Biochemist: At the centre of this site is a tyrosine on a beta strand, flanked by a helix and a hydrophobic patch. The target is the proteolytic subunit of the bacterial ATP-dependent Clp protease.

Target sequence: ANLVVAELLFLESENPDKEISLYINSPGGSVSAGMSIFDTMNFIKPEVSTLCMGMAASMGAFLLASGAKGKRFALPNAKVMIHQPLGGAQGQATDIEIHAREILKTRDALNRILAERSGQSLEKIQADTERDYFMSATEAEAYGLIDQVLEHRP

Starting minibinder, 66 residues: ESVEERIVRLFDSLPSLSKEERRATAREIKRLVAEFRGIDDPEEFPRSRYFIFLDVSGSPLFTSNQ

Computed backbone of the complex, before any changes:
């Protein structure tokens, strides 16, 4: 994540008017890493387009949906999956409770952003991310996570 | 193998490639994506923007400041 953030900032410094294309084939990763990339995408001047090829799952799907409006794409056979964040905790009962509260706050923050980026109600996002929610490229487009499925021309 | 399948296969190979192989492979991926977008000049498309490739690790495998 730090490498992606550093690269975004570097490319902005190279030419703040030149679009950045983020190609995604990822099952996701840490939430904190994904959030830092998301924040950087929104912070910098150049627009960041996104393209899913293969898979965008979890934080990968989150970043896919966070591309510049109208510039979020997927290839026809791409798969997109959203779900609530995973977590675990061990230790004394109080420690487990602290970690559980934090992951629930994180879930709420991610769901609110997904609702905004997709145009779906928060309630629908909450219900759909309760478990792994898989979508084809066309389903992701209808859902509002991407703007266009790219079509291969013969 | 469809063009889309080739794109995905090339992307999946990136982590195992040398730096020079990653550069060549990323160039090919960009060219194939230009085909999907209907870009008349596939060399112009990469020159008009920067690229970041995000894979399973969540780290960039290759970037291009073309």
């Amino acid at each position: 994540a730090n490498l992606v953030v550093a690269e975004l900032l570097f490319l902005e410094s190279e030419n703040p008017d030149k679009e950045i294309s983020l190609y995604i084939n990822s099952p996701g990763g840490s939430v904190s890493a994904g959030m830092s990339i998301f924040d950087t995408m929104n912070f910098i001047k150049p627009e960041v387009s996104t393209l899913c090829m293969g898979m965008a799952a979890s934080m990968g799907a989150f970043l896919l949906a966070s591309g510049a409006k109208g510039k979020r794409f997927a290839l026809p056979n791409a798969k997109v999956m959203i779900h609530q964040p995973l977590g675990g905790a061990q230790g004394q009962a109080t420690d487990i409770e602290i970690h559980a509260r934090e992951i629930l706050k994180t879930r709420d923050a991610l769901n609110r952003i997904l609702a905004e980026r997709s145009g779906q109600s928060l309630e629908k996002i909450q219900a759909d991310t309760e478990r792994d929610y898989f979508m084809s490229a066309t389903e992701a487009e209808a859902y509002g996570l991407i703007d266009q499925v790219l079509e291969h021309r013969p | 193998e469809s063009v889309e399948e080739r794109i995905v296969r090339l992307f999946d190979s990136l982590p195992s490639l040398s730096k020079e192989e990653r550069r060549a492979t990323a160039r090919e991926i960009k060219r194939l994506v230009a085909e999907f977008r209907g870009i008349d000049d596939p060399e112009e498309f990469p020159r008009s923007r920067y690229f970041i490739f995000l894979d399973v690790s969540g780290s960039p495998l290759f970037t291009s400041n073309q």

Structural biologist: That tyrosine is the target's Tyr23. The binder lays its own strand, residues 50 to 54, alongside it, while the binder's first two helices cover the neighbouring surface. Every structure and outcome here is a computed prediction, with no experimental check. Each round is compared with the parent sequence, the best design up to that point.

Biochemist: Round one is Glu4Asp, in the binder's first helix. Is it a stronger or weaker binder than the parent sequence?

Structural biologist: Predicted to be far weaker. Glu4 lies against the target's Leu75, Pro76 and Asn77, hydrogen bonding to Asn77, including its backbone. The variant has no reliable placement. Aspartate keeps the charge but is one carbon shorter, so reach probably matters.

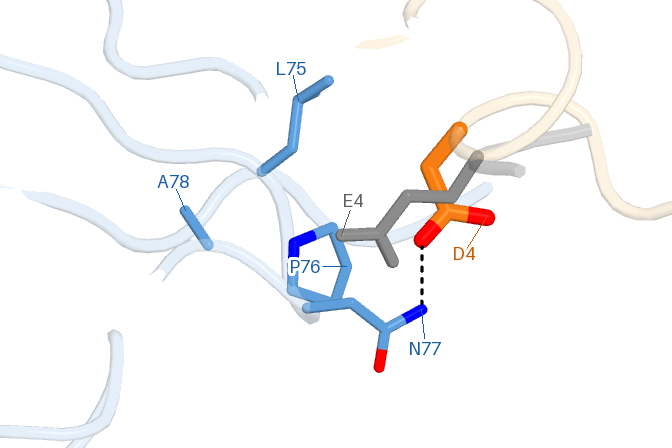
Glu4Asp beside target Leu75, Pro76 and Asn77, with the old side chain gray, the new one orange and target residues blue. Throughout, dashed lines are the polar contacts of just the one model drawn; the description keeps to bonds found in a majority of the models.

Biochemist: Does combining Glu4Arg, Ser48Met, Leu54Ala and Val56Gln improve binding, or is it a liability?

Structural biologist: It's a large predicted liability, with no dependable complex. In the parent sequence, Ser48 grazes target Lys18, Leu54 pairs its backbone with target Tyr23 and Asn25, and Val56 rests on target Pro27. Reversing the charge at position 4 is a plausible culprit, but the four replacements can't be separated.

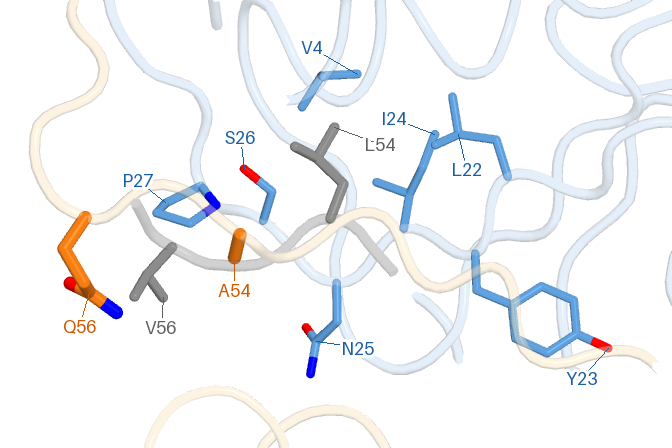
Leu54Ala and Val56Gln, overlaid on the earlier pose, near target Tyr23, Asn25 and Pro27.

Biochemist: Is Asp12Val, in the first helix, worth pursuing for binding?

Structural biologist: No, it is predicted to bind far worse. Asp12 hydrogen bonds to the target's Asn25. Valine's side chain can't do that and suits helices poorly, and either could explain why the variant finds no settled position.

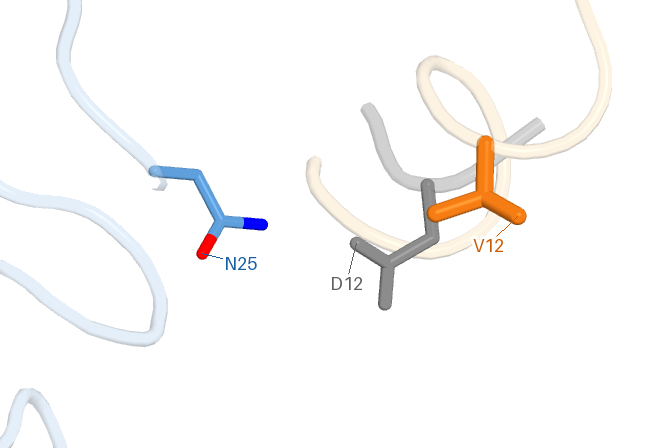
Asp12Val, overlaid on the earlier pose, beside target Asn25.

Biochemist: On the binder's strand, is Phe51Leu a poorer binder than the parent sequence?

Structural biologist: Yes, much poorer in the prediction. Phe51 lies over the target's Ser21 and Tyr23. With leucine the binder shifts, and residue 51 faces target Glu7, Leu8 and Leu11, taking over backbone bonds that binder Ile52 made. Binder Arg49 also loses its salt bridge to target Glu19. The strand appears to slip by one residue, so the ring may help hold it in register.

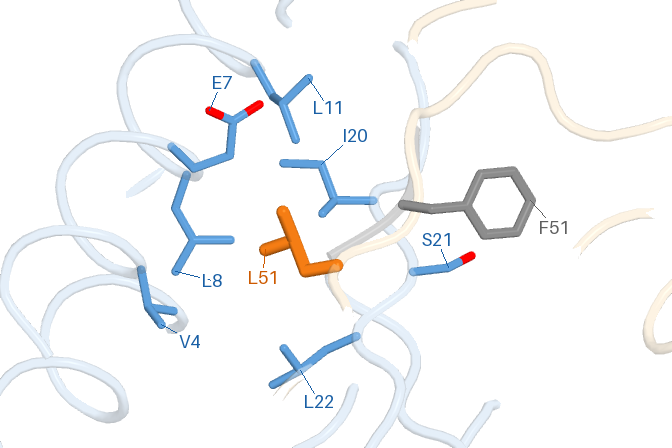
Phe51Leu with target Glu7, Leu8, Leu11 and Ser21.

Biochemist: Does Ile29Tyr, in the second helix, make a stronger or weaker binder?

Structural biologist: Much weaker, as modelled. Ile29 touches the target's Tyr23, and the variant gives no trustworthy arrangement. A large polar ring may not fit between the helix and that tyrosine.

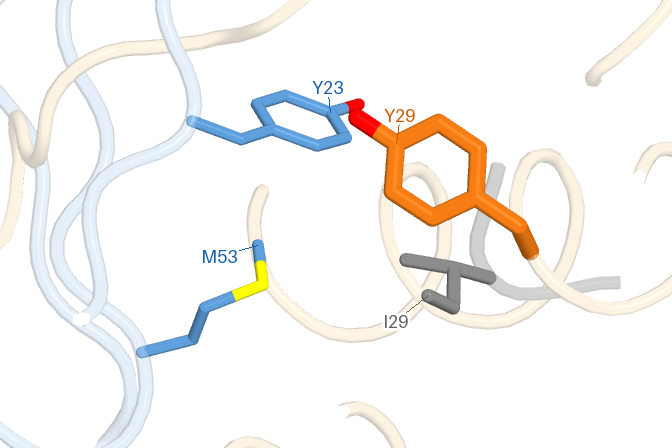
Ile29Tyr, overlaid on the earlier pose, near target Tyr23 and Met53.

Biochemist: The next round joins Ile29Tyr with Arg37Met, Ile52Trp and Ser59Val. Improvement or liability?

Structural biologist: A severe predicted liability, again without a credible complex. In the parent sequence, Arg37 meets target Leu150, Ser59 brushes target Ala1 and Val4, and Ile52 sits among target Glu7, Leu8, Leu11, Ile20 and Leu22. Tryptophan could crowd that pocket, but Ile29Tyr does comparable damage alone, so we learn little about the others.

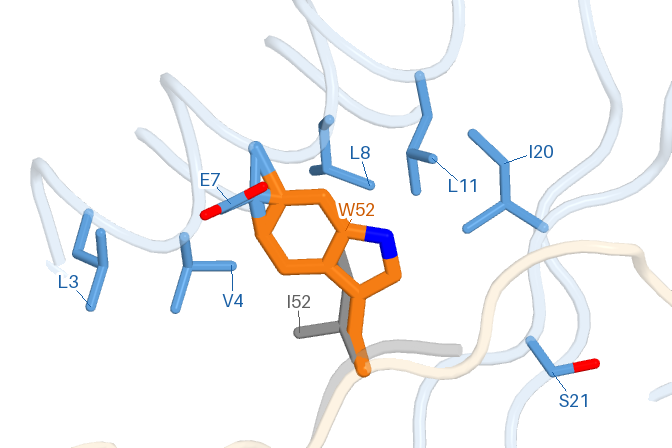
Ile52Trp among target Glu7, Leu8, Leu11 and Ile20.

Biochemist: Is Tyr50Ala, at the start of the strand, worth pursuing?

Structural biologist: No, its computed binding is far worse, and its position is uncertain. Tyr50 spreads across the target's Leu11, Asn15, Lys18 and Ile20, while its backbone pairs with target Glu19 and Ser21. Alanine could still make those backbone bonds, which suggests the ring's coverage matters.

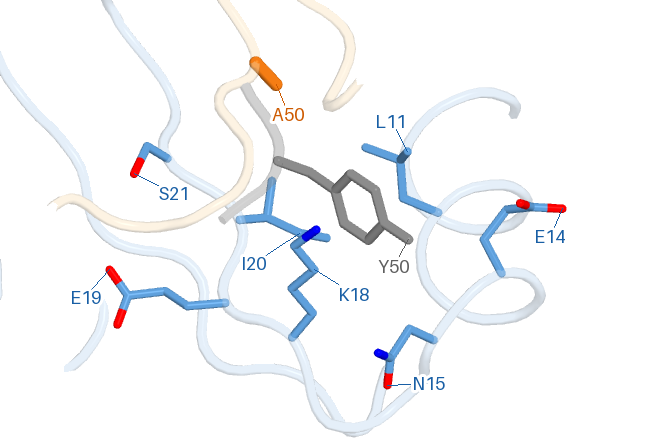
Tyr50Ala, overlaid on the earlier pose, near target Leu11, Asn15, Lys18 and Ile20.

Biochemist: Is Ile29Val a poorer binder than the parent sequence?

Structural biologist: Yes, predicted to be far poorer, with no convincing placement. Valine is a carbon short of the isoleucine that reaches target Tyr23. Since larger and smaller residues both fare badly, I infer a close size requirement, either against the target or within the binder's core.

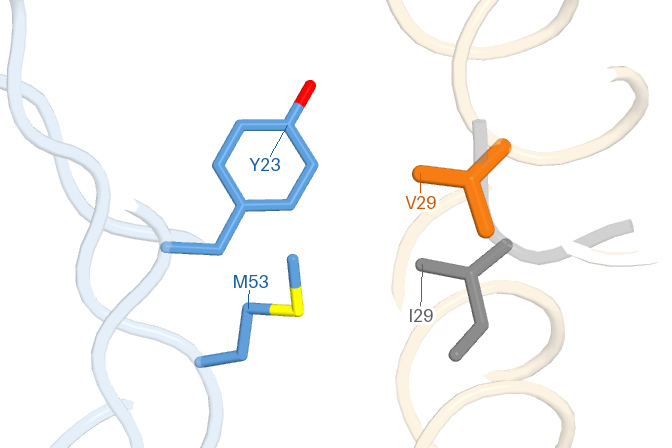
Ile29Val near target Tyr23 and Met53.

Biochemist: One helical turn along, is Val33Leu stronger or weaker?

Structural biologist: Weaker, by prediction. Val33 contacts the target's Tyr23 and Leu51, and leucine adds target Met53. However, binder Ile29 moves from target Tyr23 to Met53, and binder Ile7 loses target Leu75. The extra bulk seems to displace its neighbours in this background.

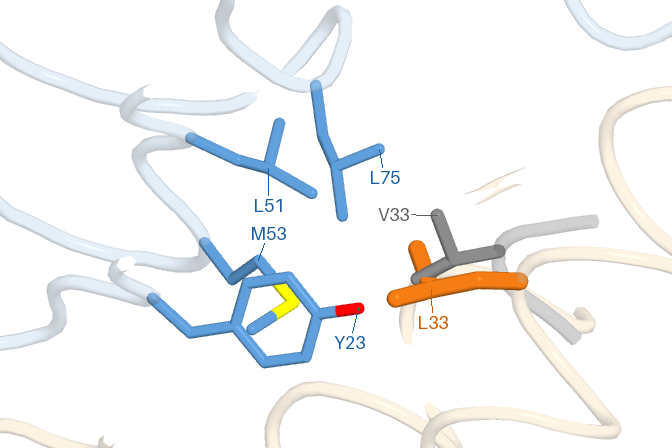
Val33Leu with target Tyr23, Leu51, Met53 and Leu75.

Biochemist: Does Lys30Met, in the same helix, improve binding, or is it a liability?

Structural biologist: It improves predicted binding and enters the parent sequence. Neither lysine nor methionine touches the target consistently. The gains are distant: binder Gly58 forms a backbone bond with target Ala1, and binder Asn65 hydrogen bonds to target Glu7 and meets target Phe10. The contacts don't show how methionine brings that about.

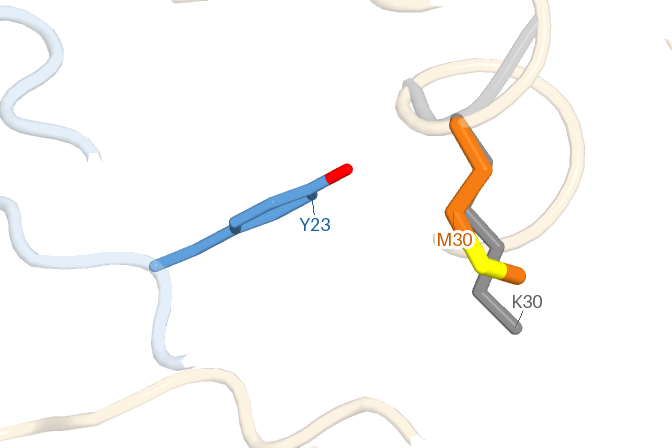
Lys30Met near target Tyr23.

Biochemist: Is the combination of Val8Ile, Met30Gln, Pro60Lys and Ser64Asn worth pursuing?

Structural biologist: No, it is expected to bind far worse, and no clear complex emerges. In the parent sequence, Val8 sits close against target Gly54, Pro60 covers target Leu3 and Val4, and Ser64 skims target Leu11. Crowding the glycine or putting a charge on hydrophobic residues could hurt, as could losing Met30, but none is tested alone.

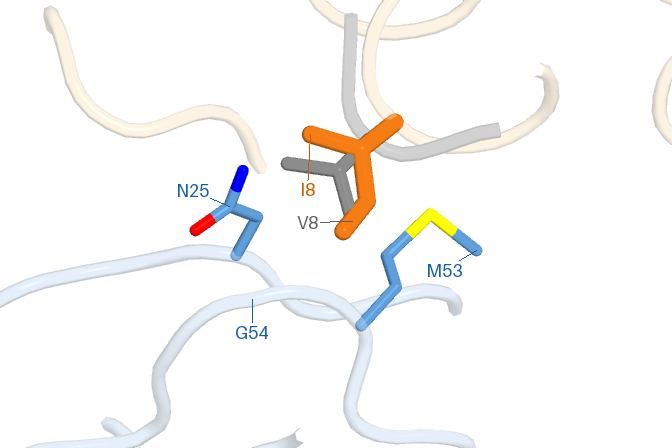
Val8Ile near target Asn25, Met53 and Gly54.

Biochemist: Is Gly38Met, in the loop after the second helix, a poorer binder?

Structural biologist: Yes, it is modelled as poorer. Glycine hardly reaches the target's Arg153, whereas methionine lies against target Phe73, Gln148 and Leu150. New backbone bonds form to the target's tail, but binder Arg47 loses its hydrogen bond to target Lys18. Perhaps the turn needs glycine's flexibility; added contact doesn't guarantee a gain.

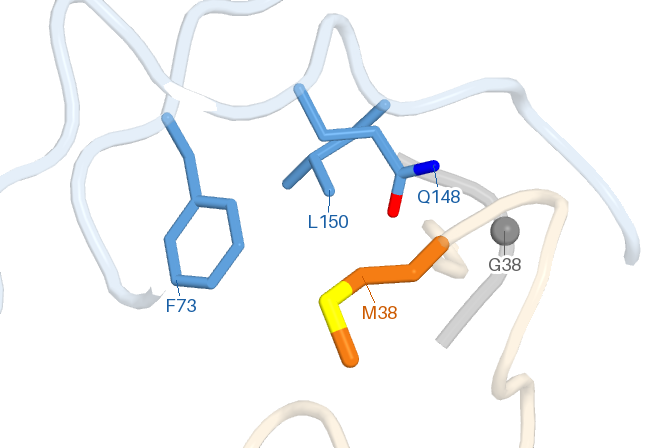
Gly38Met with target Phe73, Gln148 and Leu150, the old binder overlaid on the new pose.

Biochemist: Do Phe11Leu and Ile52Phe together give a stronger or weaker binder?

Structural biologist: Far weaker in the prediction, with no reliable binding mode. Phe11 spans the target's Tyr23, Asn25 and Met53, and Ile52 fills the pocket by target Leu8, Leu11 and Leu22. One replacement removes a ring from a broad surface and the other puts a ring in a snug space. Either might be responsible.

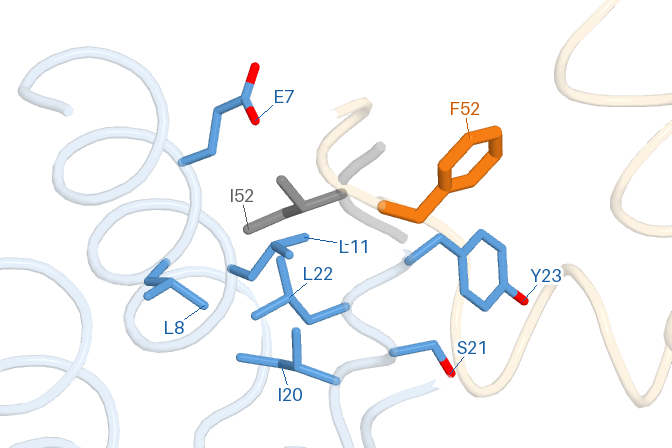
Ile52Phe among target Leu8, Leu11, Ile20 and Leu22.

Biochemist: Is Val3Pro, at the start of the first helix, an improvement or a liability?

Structural biologist: A predicted improvement, and it is carried forward. Proline keeps valine's contact with the target's His152, and binder Glu35 gains a backbone bond to target Arg153. Proline often suits a helix's first turn, so it may steady this end against the target's tail.

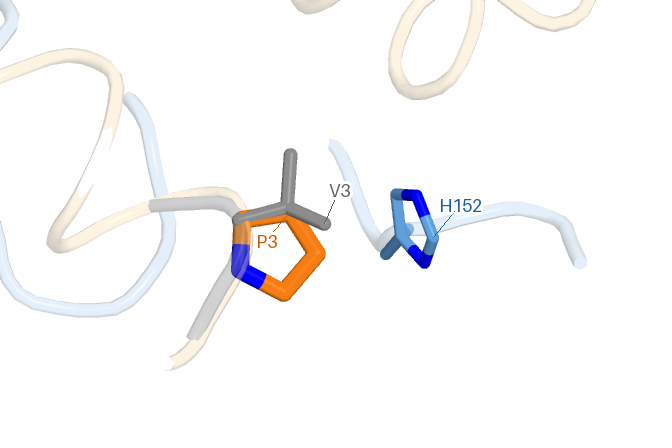
Val3Pro beside target His152.

Biochemist: Is Tyr50Pro worth pursuing for binding?

Structural biologist: No, it is predicted to bind worse. Proline still touches the target's Leu11, Lys18 and Ile20, but gives up target Asn15 and the backbone bond to target Glu19, as you'd expect without an amide hydrogen. It also lacks the aromatic ring, as alanine did.

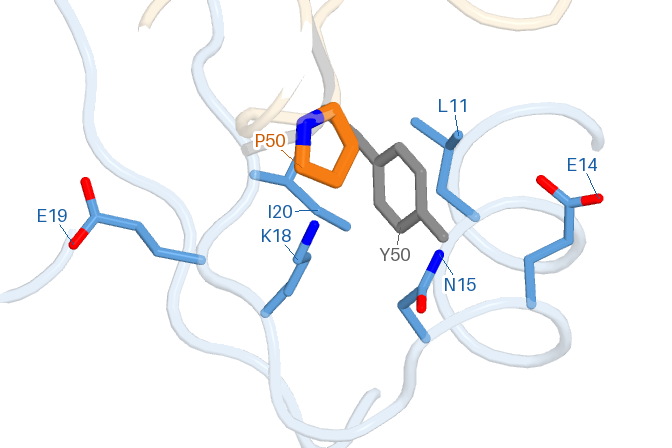
Tyr50Pro with target Leu11, Asn15, Lys18, Glu19 and Ile20.

Biochemist: Near the binder's C terminus, is Asn65His a poorer binder than the parent sequence?

Structural biologist: Yes, poorer as computed. Histidine retains asparagine's hydrogen bond to target Glu7 and its contact with target Phe10, and also leans against that glutamate. The contacts leave the decline unexplained.

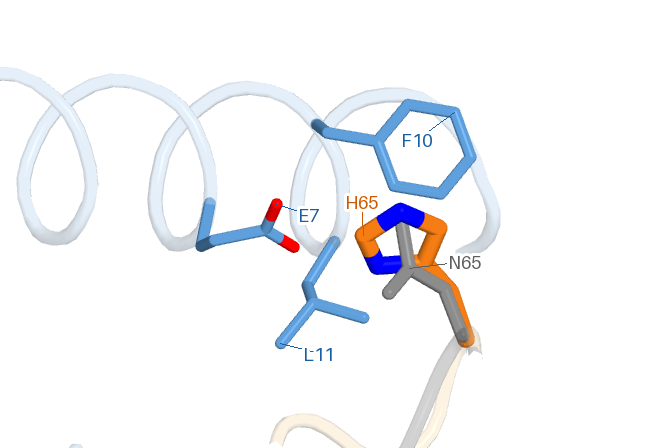
Asn65His with target Glu7, Phe10 and Leu11.

Biochemist: This round pairs Arg37Tyr with Val56Ala. Stronger or weaker?

Structural biologist: Predicted stronger, so both join the parent sequence. Tyrosine touches the target's Phe73 and Leu150, as arginine does by this stage, and alanine stays on target Pro27. An aromatic ring may suit that hydrophobic patch better than a charged chain, but the partners are unchanged and neither replacement can take sole credit.

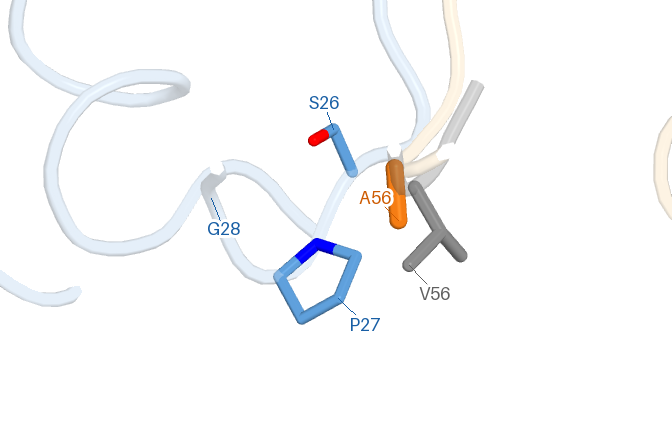
Val56Ala beside target Ser26, Pro27 and Gly28.

Biochemist: Do Lys19Leu, Val33Leu, Glu35Pro and Phe51Tyr together improve binding, or are they a liability?

Structural biologist: They improve modelled binding, and all four are kept. Position 19 has no consistent target contact either way. Leu33 extends from the target's Tyr23 and Leu51 to its Met53 and Leu75. Pro35 gives up glutamate's bonds to target His152 and Arg153 and rests against the histidine. Tyr51 keeps a ring on target Tyr23, though it leaves target Ser21. Binder Met30 now meets target Tyr23 as binder Ile29 withdraws. Val33Leu was unfavorable alone, so either the new surroundings accommodate it or the other replacements outweigh its cost.

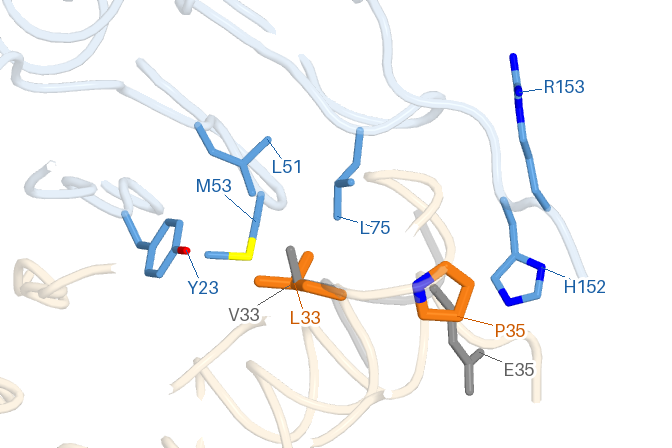
Val33Leu and Glu35Pro with target Tyr23, Leu51, Met53, Leu75 and His152.

Biochemist: Is Ile52Lys worth pursuing for binding?

Structural biologist: No, its predicted binding is far worse. Lysine keeps the strand's backbone bonds and the contact with target Leu22, and gains a salt bridge to target Glu7, but it abandons target Leu8 and Leu11. The ion pair apparently can't pay for lost hydrophobic contact and a charge in a greasy pocket.

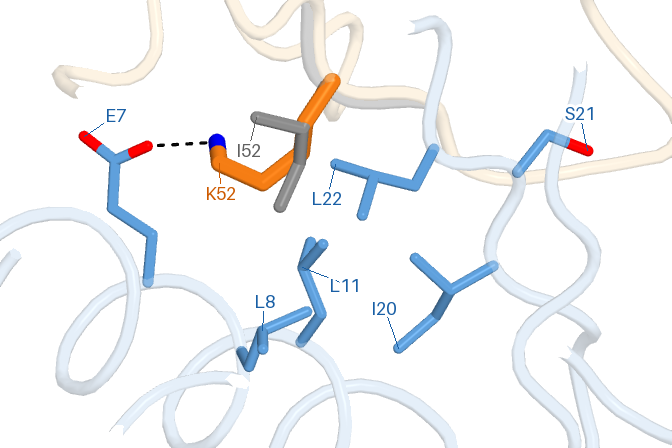
Ile52Lys with target Glu7, Leu8, Leu11 and Leu22.

Biochemist: Which design comes out best overall?

Structural biologist: The one carrying Val3Pro, Lys19Leu, Lys30Met, Val33Leu, Glu35Pro, Arg37Tyr, Phe51Tyr and Val56Ala. It is predicted to bind far better than the starting design, with a confidently modelled interface.

Final sequence: ESPEERIVRLFDSLPSLSLEERRATAREIMRLLAPFYGIDDPEEFPRSRYYIFLDASGSPLFTSNQ

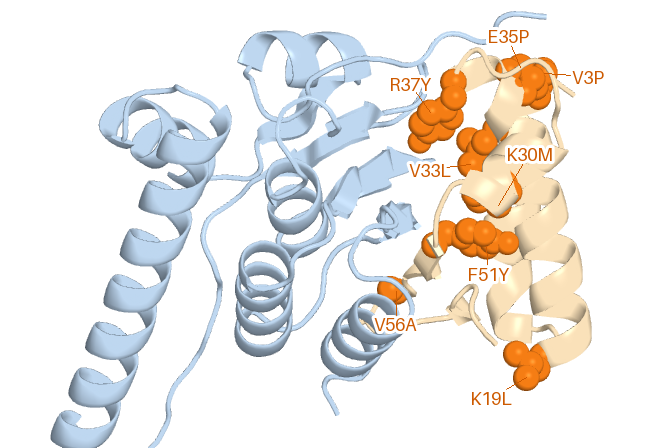
The final complex, with the target pale blue, the binder pale orange and side chains that differ from the start as orange spheres.

Biochemist: So what does this target want from a binder?

Structural biologist: The predictions favor a strand paired with the target's Glu19 to Tyr23. On the binder, that strand carries Tyr50 over target Leu11 and Ile20, an aromatic at 51 against target Tyr23, and Ile52 among the target's leucines. The first helix supplies Glu4, long enough to reach target Asn77, and Asp12 to hydrogen bond with target Asn25.

Around target Tyr23 and Met53, they favor closely fitted hydrophobic groups: binder Phe11, Met30 and residue 33, where leucine is favored only alongside other replacements. Binder Ile29 seems worth keeping, although it ends up off the tyrosine. Binder Phe36 and Tyr37 cover the patch around target Leu150, and binder Pro3 and Pro35 flank target His152.

They argue against shortening the binder's Glu4, removing the polar group at 12, resizing 29, filling in Gly38, putting histidine at 65, stripping the rings from 50 or 51, or placing a charge at 52, even one that makes a salt bridge.